A helical binder for a carboxymuconolactone decarboxylase-like protein

How do you persuade a small protein to trade the water around it for a surface that is partly oily and partly polar? That was the problem posed by our target, a carboxymuconolactone decarboxylase-like domain-containing protein from Undibacterium. The site lay mostly along helices, with aromatic rings and small side chains set among amides and lysines. Every structure and binding effect here was predicted by a model, and none was measured.

The target sequence was: MTLKLNFPGLAPAAYQALAGVNTVLDASSLGKSLIDLVFLRVSQINGCAFCVDKHAHDLLEHGDNFQRLNSLVCWREAPCFSEKERAALAWSEALTNIAGKHVDEALQHELPKHFTEKELVDLAFVIGLMNAWNRVAIACGKSFSVR

We began with this 73-residue minibinder: MSFLEALLDDVSEEDLLNLIRYLEGRLAELLADGSPEGRFMARVVAIDLAPAIRAYERERRRSRRRSGGSSSR

Here is the predicted structure of the unmutated complex.
Amino acid sequence: MTLKLNFPGLAPAAYQALAGVNTVLDASSLGKSLIDLVFLRVSQINGCAFCVDKHAHDLLEHGDNFQRLNSLVCWREAPCFSEKERAALAWSEALTNIAGKHVDEALQHELPKHFTEKELVDLAFVIGLMNAWNRVAIACGKSFSVR
Amino acid sequence: MSFLEALLDDVSEEDLLNLIRYLEGRLAELLADGSPEGRFMARVVAIDLAPAIRAYERERRRSRRRSGGSSSR
């Protein structure tokens, strides 16, 4: 039996605080397409099935395509991601797997080529936010309906 | 359905109503504050309220279908 906990009802204040971060970042100049791509990649790394399913559908709804979504797990080998997207994806992996590690110096030099300082801070919050949601969703047994 | 609304799927009608009441109270506090910061956060909470209301209405419809409706008034 998987532990299932209705976290929005049991902890509405914590839920709202974290949801508020989503709402603030929706106004970021990063744009929804890039944010959702990062959300999907972070969710793949953390193994959050609910989040992977939801973010993949959101990307398709916004005009992304199966080839990009299907190859995202191996984006380094795929030719269908822009240099800006590749920098964001690399940072997403580095920060998601940061325990006991550090961000590669070459990546730190690459990021400012594609993002303003404000955008870099926003992107760091995007990555942190999705890591938090992945952990809460997994811990509370959040799932999706099979189609 | 937004990501925030999807997080609320399968949350009970009672829990969704409690969340809505919390958000409404928070909004009232922030509007009474009146500072630029309070007004900004009121906008954020108002935006977050919409998916909670949509999830609540969807769960109410599901509950009515599950109970069959023969005793409905």
């Amino acid at each position: 039996m998987t532990l299932k906990l209705n976290f929005p009802g049991l902890a509405p204040a914590a839920y709202q605080a974290l949801a508020g971060v989503n709402t603030v970042l929706d106004a970021s100049s990063l744009g929804k397409s890039l944010i959702d791509l990062v959300f999907l990649r972070v969710s793949q790394i953390n193994g959050c099935a609910f989040c992977v399913d939801k973010h993949a559908h959101d990307l398709l709804e916004h005009g992304d395509n199966f080839q990009r979504l299907n190859s995202l797990v191996c984006w380094r080998e795929a030719p269908c991601f822009s240099e800006k997207e590749r920098a964001a994806l690399a940072w997403s992996e580095a920060l998601t797997n940061i325990a006991g590690k550090h961000v590669d110096e070459a990546l730190q030099h690459e990021l400012p080529k594609h993002f303003t300082e404000k955008e870099l801070v926003d992107l760091a919050f995007v990555i942190g936010l999705m890591n938090a949601w992945n952990r809460v969703a997994i811990a509370c047994g959040k799932s999706f309906s099979v189609r | 359905m937004s990501f925030l609304e999807a997080l609320l799927d399968d949350v009970s009608e009672e829990d969704l109503l409690n969340l809505i009441r919390y958000l409404e109270g928070r909004l009232a506090e922030l509007l009474a504050d009146g500072s630029p910061e309070g007004r900004f956060m009121a906008r954020v909470v108002a935006i977050d309220l919409a998916p909670a209301i949509r999830a609540y209405e969807r769960e109410r419809r599901r509950s009515r279908r599950r109970s069959g409706g023969s005793s409905s008034r």

Its first helix lay against the target's Y15, F50 and W133, its second ran past P12 and Q16, and its third reached G20 and T23. A script chose the changes, always making them on the running best, which at first was the starting design.

The first design changed Y to F at position 22 and V to A at position 45. The binder's Y22 had rested on the target's P12, A13 and Q16, while V45 grazed Q16. The model flagged the pair as probably looser than the running best, and it was dropped. Both new residues kept the old contacts, so the contacts offer no explanation, and we cannot say whether the missing hydroxyl or the smaller side chain mattered.

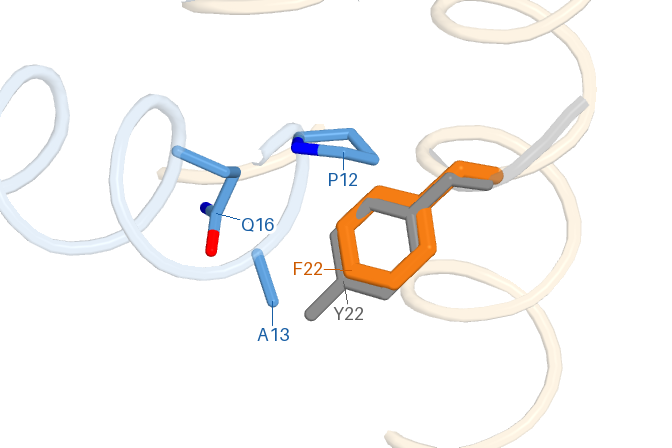
Y to F at position 22 beside the target's P12, A13 and Q16, with the old side chain gray, the new one orange and target residues blue. Each close-up shows one of several predicted models, with close polar atoms joined by dashes; a bond that most other predictions lack is treated as absent in the text.

Next came S to P at position 12 and D to Q at position 48. The serine, in a binder loop, had no steady partner; the aspartate, in the third helix, touched the target's A19 and hydrogen-bonded to T23. With both in place, predicted binding rose, and this became the running best. The proline met the target's N6, while the glutamine lay against Q16 and A19 and bonded to the backbone of Q16. The binder's L19 also reached the target's P8, and V45 settled against Q16. Proline may have stiffened the loop, and a neutral amide may be easier to bury than a charge, but the credit cannot be divided.

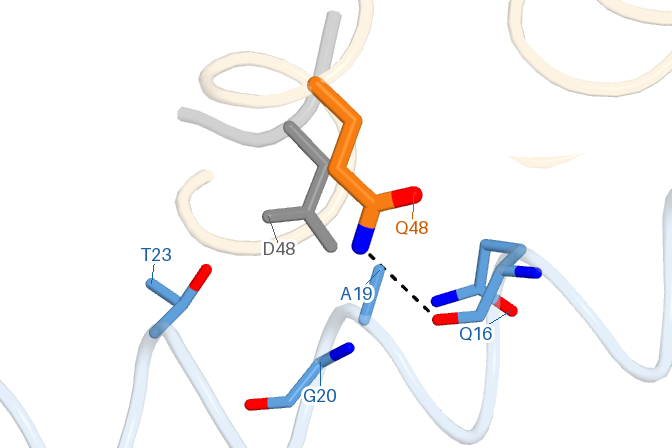
D to Q at position 48, with the target's Q16, A19, G20 and T23.

Then we had A to Y at position 6 and P to Q at position 12. The alanine had sat against the target's F50 and K54, and the proline against N6. With these changes, the binder's modelled hold loosened, so neither stayed. The tyrosine kept its neighbours and added a hydrogen bond to the target's D53, but the glutamine only brushed N6. Meanwhile the binder's F3 lost the target's M130, and L7 lost F50. Perhaps the ring displaced the first helix, though the loop change could also be responsible.

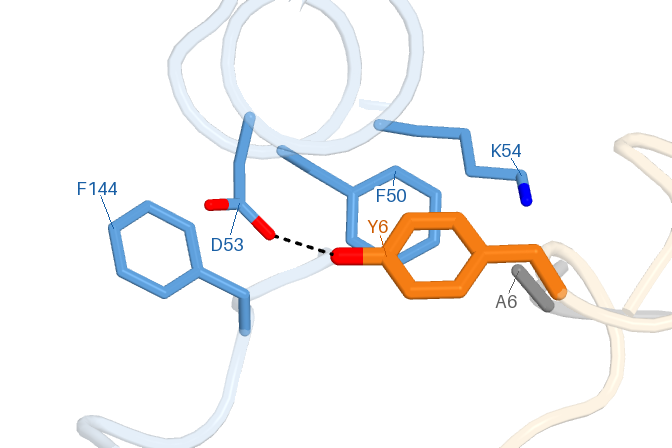
A to Y at position 6, with the target's F50, D53, K54 and F144.

Now consider I to R at position 53, where the binder's third helix had no steady contact with the target. Predicted binding with arginine held, and the running best stood. The arginine found no partner either, presumably leaving its charge in water.

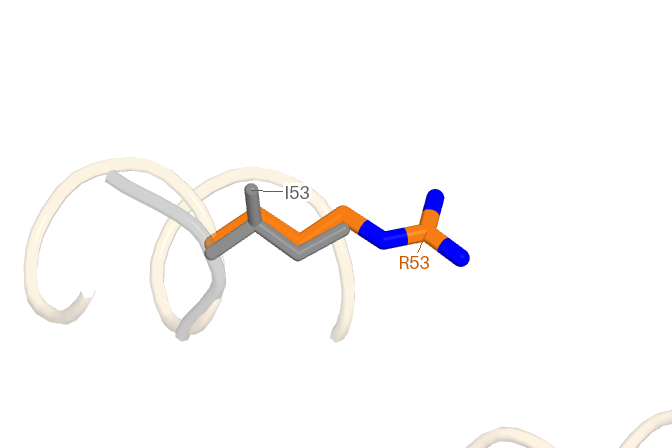
I to R at position 53, with no target residue near enough to draw.

Back in the first helix, a design combined A to T at position 6 with L to F at position 8. The alanine had touched the target's F50 and K54, and the leucine P8 and Y15. This pair came out as probably far looser than the running best and was discarded. The model could not place the binder with confidence, so there are no new contacts to read. Both changes added bulk at the interface, and threonine is a poorer helix former than alanine, but those are only possible causes.

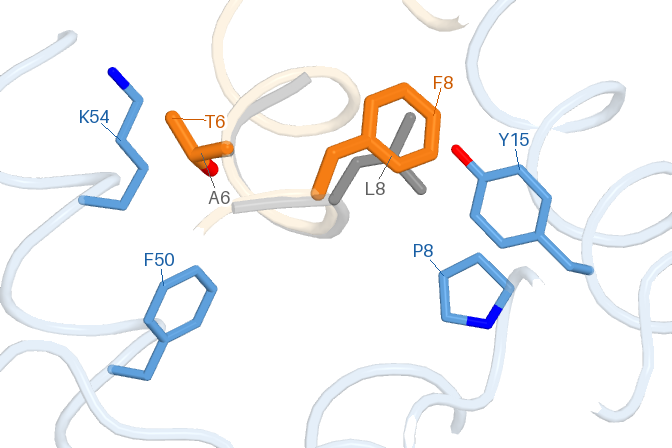
L to F at position 8 and A to T at position 6, with the target's P8, Y15, F50 and K54.

Next was L to K at position 7, on its own. This leucine nestled among the target's Y15, F50 and W133, with a backbone hydrogen bond to K142. With lysine in place, predicted binding fell sharply, and the leucine stayed. The lysine kept all those contacts, although the binder's F3 lost the target's M130. Notice that touching the same residues need not mean suiting them. Burying a charge among aromatic rings, near another lysine, probably cost more in lost water than it returned.

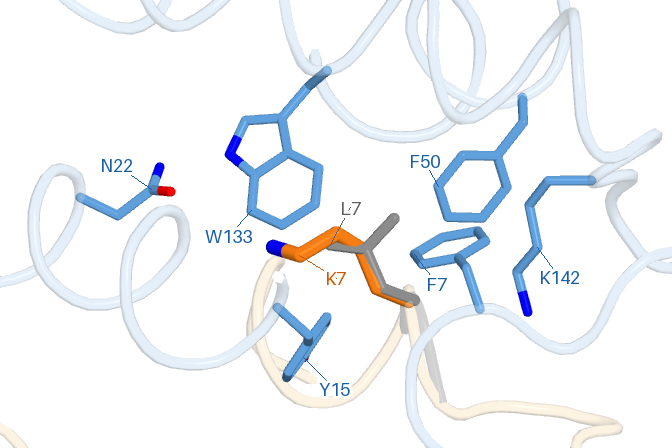
L to K at position 7, with the target's F7, Y15, N22, F50, W133 and K142.

Another design paired L to K at position 7, in that same aromatic cluster, with I to Y at position 47, where isoleucine leaned on the target's T23. The computed hold loosened greatly, and both were dropped. The lysine again kept the leucine's partners, and the tyrosine still met T23. Since lysine alone had produced a large loss, we learn little about the tyrosine.

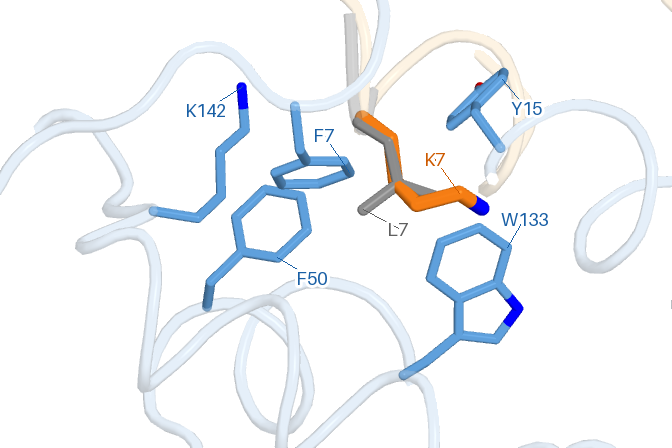
L to K at position 7, with the target's F7, Y15, F50, W133 and K142.

What about I to L at position 47 alone, again starting from that contact with the target's T23? Binding was predicted to hold, and the running best kept its isoleucine. Leucine touched T23 too, suggesting that either shape of this oily side chain could cover the threonine.

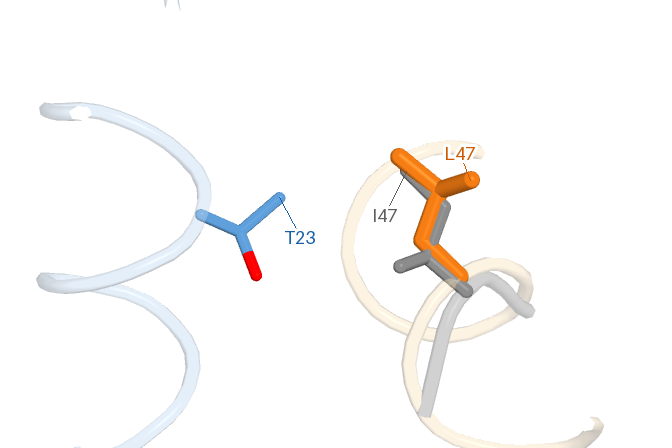
I to L at position 47, with the target's T23.

In the binder's second helix came D to Y at position 15. The aspartate had touched the target's N6 and G9 and hydrogen-bonded to N6. The model flagged tyrosine as probably tighter than the running best, and it was carried forward. The hydrogen bond went, but the ring spread across the target's N6, G9 and L10, while the binder's V11 shifted from P8 to N6. Glycine leaves a helix surface open, and covering it and the adjoining leucine with a ring was plausibly worth more than an exposed hydrogen bond.

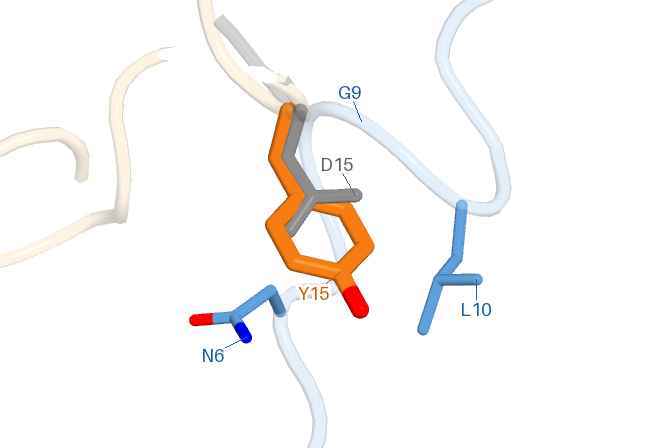
D to Y at position 15, with the target's N6, G9 and L10.

We then returned to the first helix for L to Q at position 7, the leucine amid the target's Y15, F50 and W133. With glutamine in place, computed binding fell, and the change was rejected. Glutamine kept F50, W133 and the backbone bond to K142 but lost the target's Y15, while the binder's F3 gained K54. So even an uncharged polar group fared poorly here, which suggests that the cluster preferred hydrocarbon.

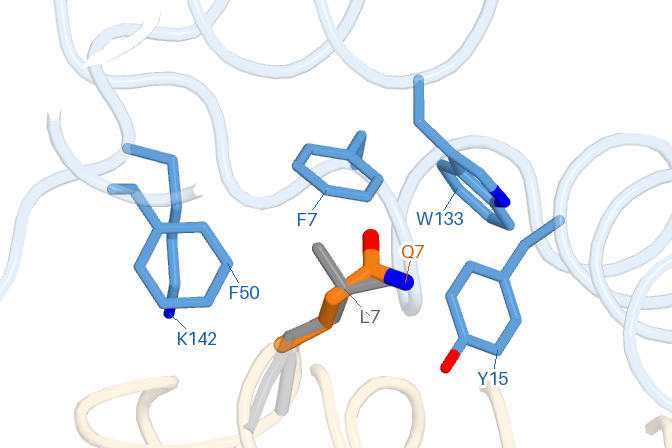
L to Q at position 7, with the target's F7, Y15, F50, W133 and K142.

The next design carried P to M at position 12 and Q to Y at position 48. The proline had touched the target's N6; the glutamine had touched Q16 and A19 and bonded to the backbone of Q16. The predicted hold loosened, and neither was kept. Methionine retained N6 and added a backbone hydrogen bond to it, and tyrosine bonded to T23 and the backbones of A19 and G20. Yet the binder's V44 lost the target's G20 and T23, and V45 lost Q16. The ring may have propped the third helix away, although losing the proline could have mattered too.

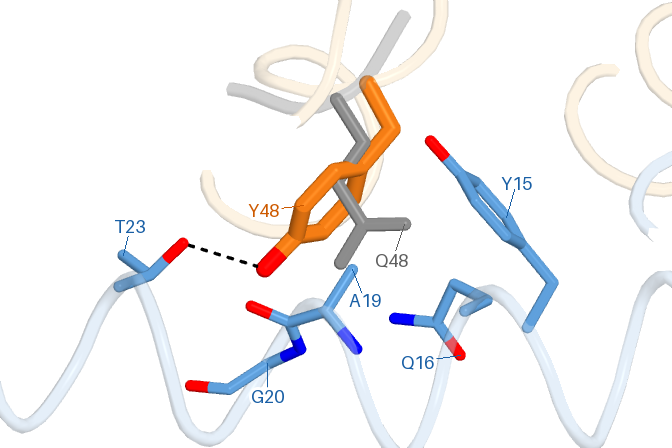
Q to Y at position 48, with the target's Y15, Q16, A19, G20 and T23.

Then came M to K at position 1, M to Q at position 41 and Q to T at position 48. The binder's M1 had made a backbone hydrogen bond to the target's K54, M41 had skimmed Q16, and Q48 had engaged Q16 and A19. Predicted binding with this trio improved, making it the running best. The lysine preserved the backbone bond, and Q41 had no steady contact. The threonine tucked against the target's Y15 and Q16 and hydrogen-bonded to Q16, though the binder's L8 lost the target's Y15. A compact side chain with a methyl and a hydroxyl may suit this mixed patch, but no design tested it alone.

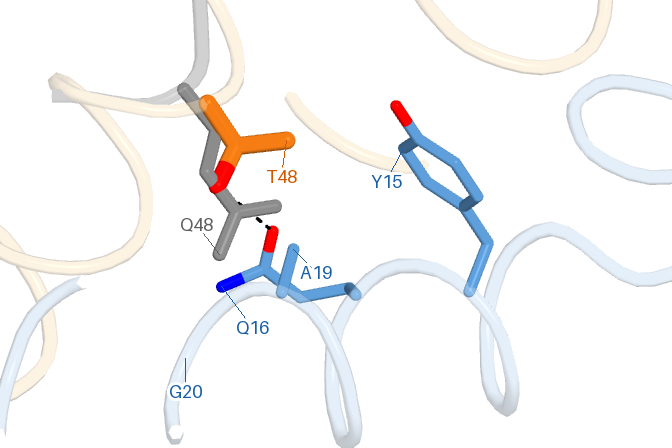
Q to T at position 48, with the target's Y15, Q16, A19 and G20.

Now take F to Y at position 3, a first-helix ring lodged against the target's C51, H55, M130 and W133. The result was probably indistinguishable from the running best, so phenylalanine stayed. Tyrosine kept those neighbours and added K54. Apparently there was room for a hydroxyl, but little reward for it.

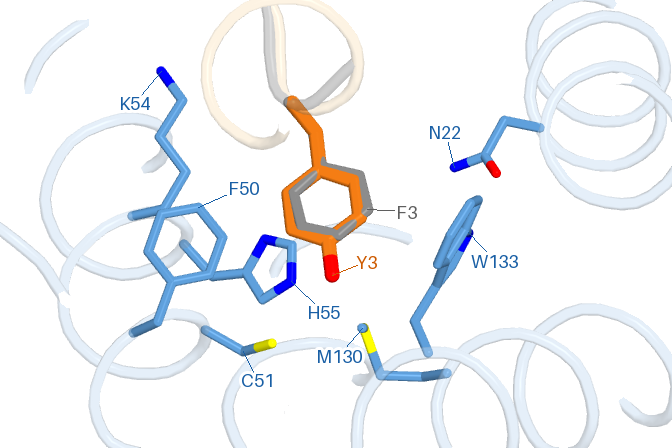
F to Y at position 3, with the target's N22, F50, C51, K54, H55, M130 and W133.

Another design made F to Q at position 3, in that same pocket, and L to Q at position 23, where leucine rested on the target's Q16. With these in place, modelled binding fell, and both were discarded. The binder's Q3 bonded to the target's N22 and kept H55 but gave up C51, M130 and W133, while Q23 bonded to Q16. Contacts shifted nearby too, with the binder's L7 and T48 leaving the target's Y15 and L8 regaining it. The new hydrogen bonds probably could not repay the lost oily contact, though either change might be responsible.

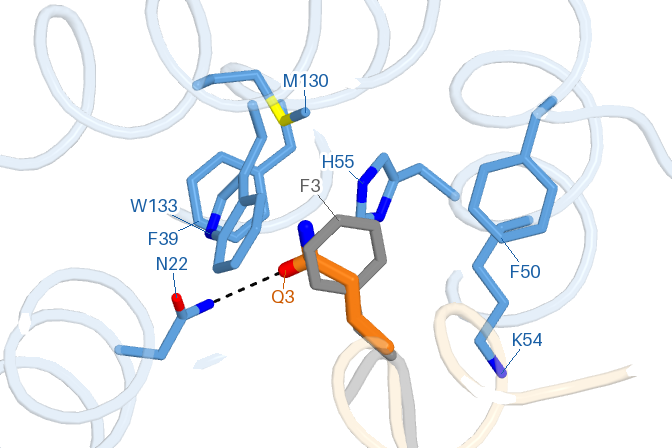
F to Q at position 3, with the target's N22, F39, F50, K54, H55, M130 and W133.

Next we had S to K at position 2, L to W at position 19 and I to V at position 47. The serine had grazed the target's K54, the leucine had fitted against P8, P12 and Y15, and the isoleucine had touched T23. The predicted hold loosened greatly, and the running best stood. Lysine still grazed K54 and valine still met T23, but tryptophan lost P8. The binder's N18 also lost the target's G9 and T48 lost Y15, although L4 gained W133. An oversized ring could have unseated the second helix, but charge repulsion near K54 or the smaller valine might have contributed.

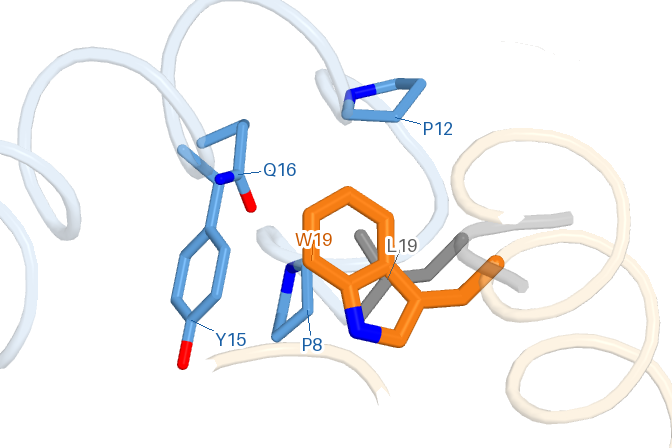
L to W at position 19, with the target's P8, P12, Y15 and Q16.

In the loop after the first helix came D to G at position 10. The aspartate had only fleeting contact with the target's K4, N6 and S145. Computed binding with glycine held, and the change was not adopted. Glycine had no steady partner, which suggests the aspartate had contributed little.

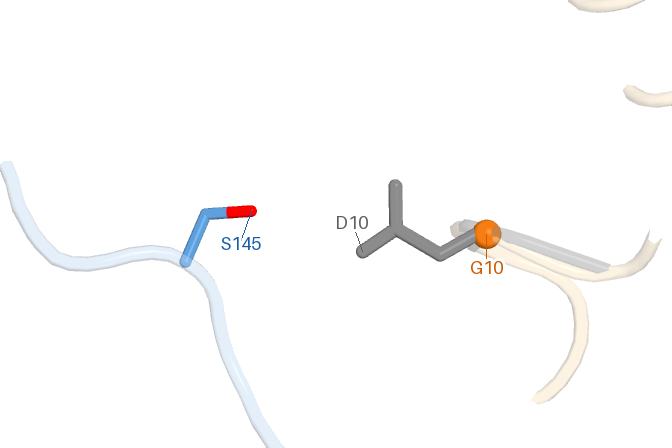
D to G at position 10, with the target's S145.

That same lightly engaged aspartate was also changed, D to N at position 10. The model flagged this as probably no different from the running best, which stood. Asparagine formed a hydrogen bond to the target's S145, but at this edge it may simply have replaced a bond to water.

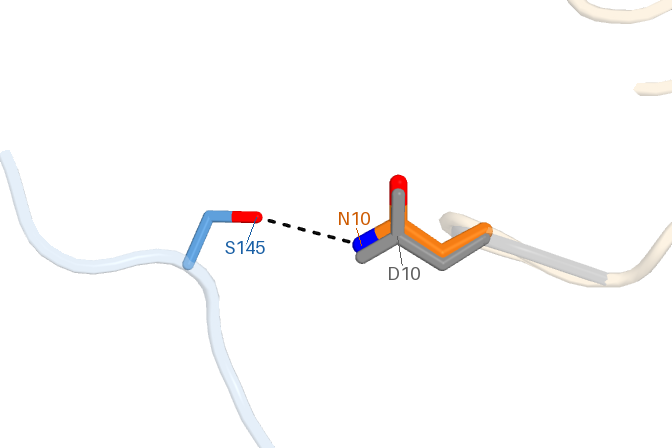
D to N at position 10, with the target's S145.

Then came L to I at position 23, the second-helix leucine lying on the target's Q16. With isoleucine in place, predicted binding fell, so leucine remained. Isoleucine only brushed Q16, and the binder's T48 lost the target's Y15, although F3 gained F50 and L8 gained Y15. Branching closer to the backbone probably left it less able to lie along the glutamine.

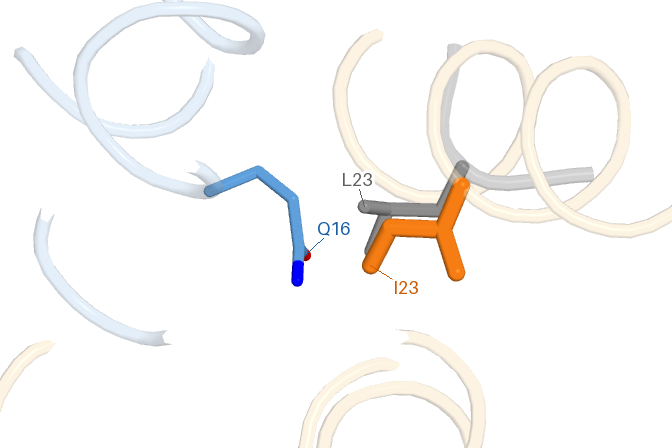
L to I at position 23, with the target's Q16.

The best design overall therefore differed from the start by M to K at position 1, S to P at position 12, D to Y at position 15, M to Q at position 41 and D to T at position 48. It was predicted to bind far better than the start, with a confidently modelled interface.

Its sequence was: KSFLEALLDDVPEEYLLNLIRYLEGRLAELLADGSPEGRFQARVVAITLAPAIRAYERERRRSRRRSGGSSSR

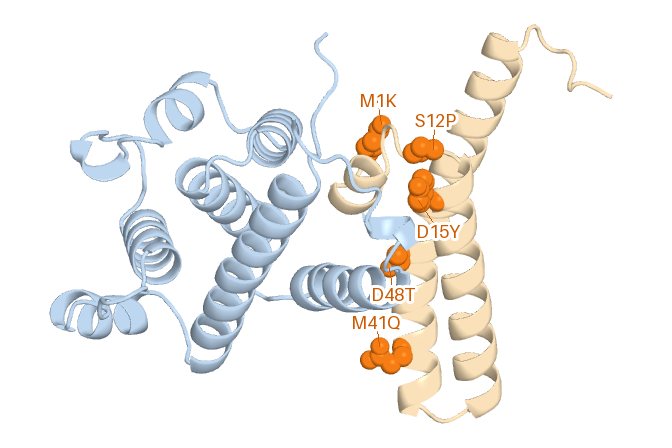
The final complex, with the target pale blue, the binder pale orange and side chains that differ from the start as orange spheres.

So what did this target want from a binder? The predictions favored an oily first helix, with leucine at position 7 among the target's Y15, F50 and W133, and an aromatic ring at position 3 against H55, M130 and W133. Backbone bonds from binder positions 1, 4, 7 and 9 accompanied that packing. In the second helix, they favored tyrosine at position 15 over the target's G9 and L10, and leucine at position 23 along Q16. Less certainly, because these were changed only in combination, they favored alanine at 6, leucines at 8 and 19, proline at 12, tyrosine at 22 and threonine at 48. Position 47 accepted isoleucine or leucine against the target's T23, while 10 and 53 were indifferent to what was tried. Above all, the predictions argued against polar or charged side chains at position 7, and more tentatively against extra bulk at 6, 8, 19 and 48, or giving up close packing for a new hydrogen bond.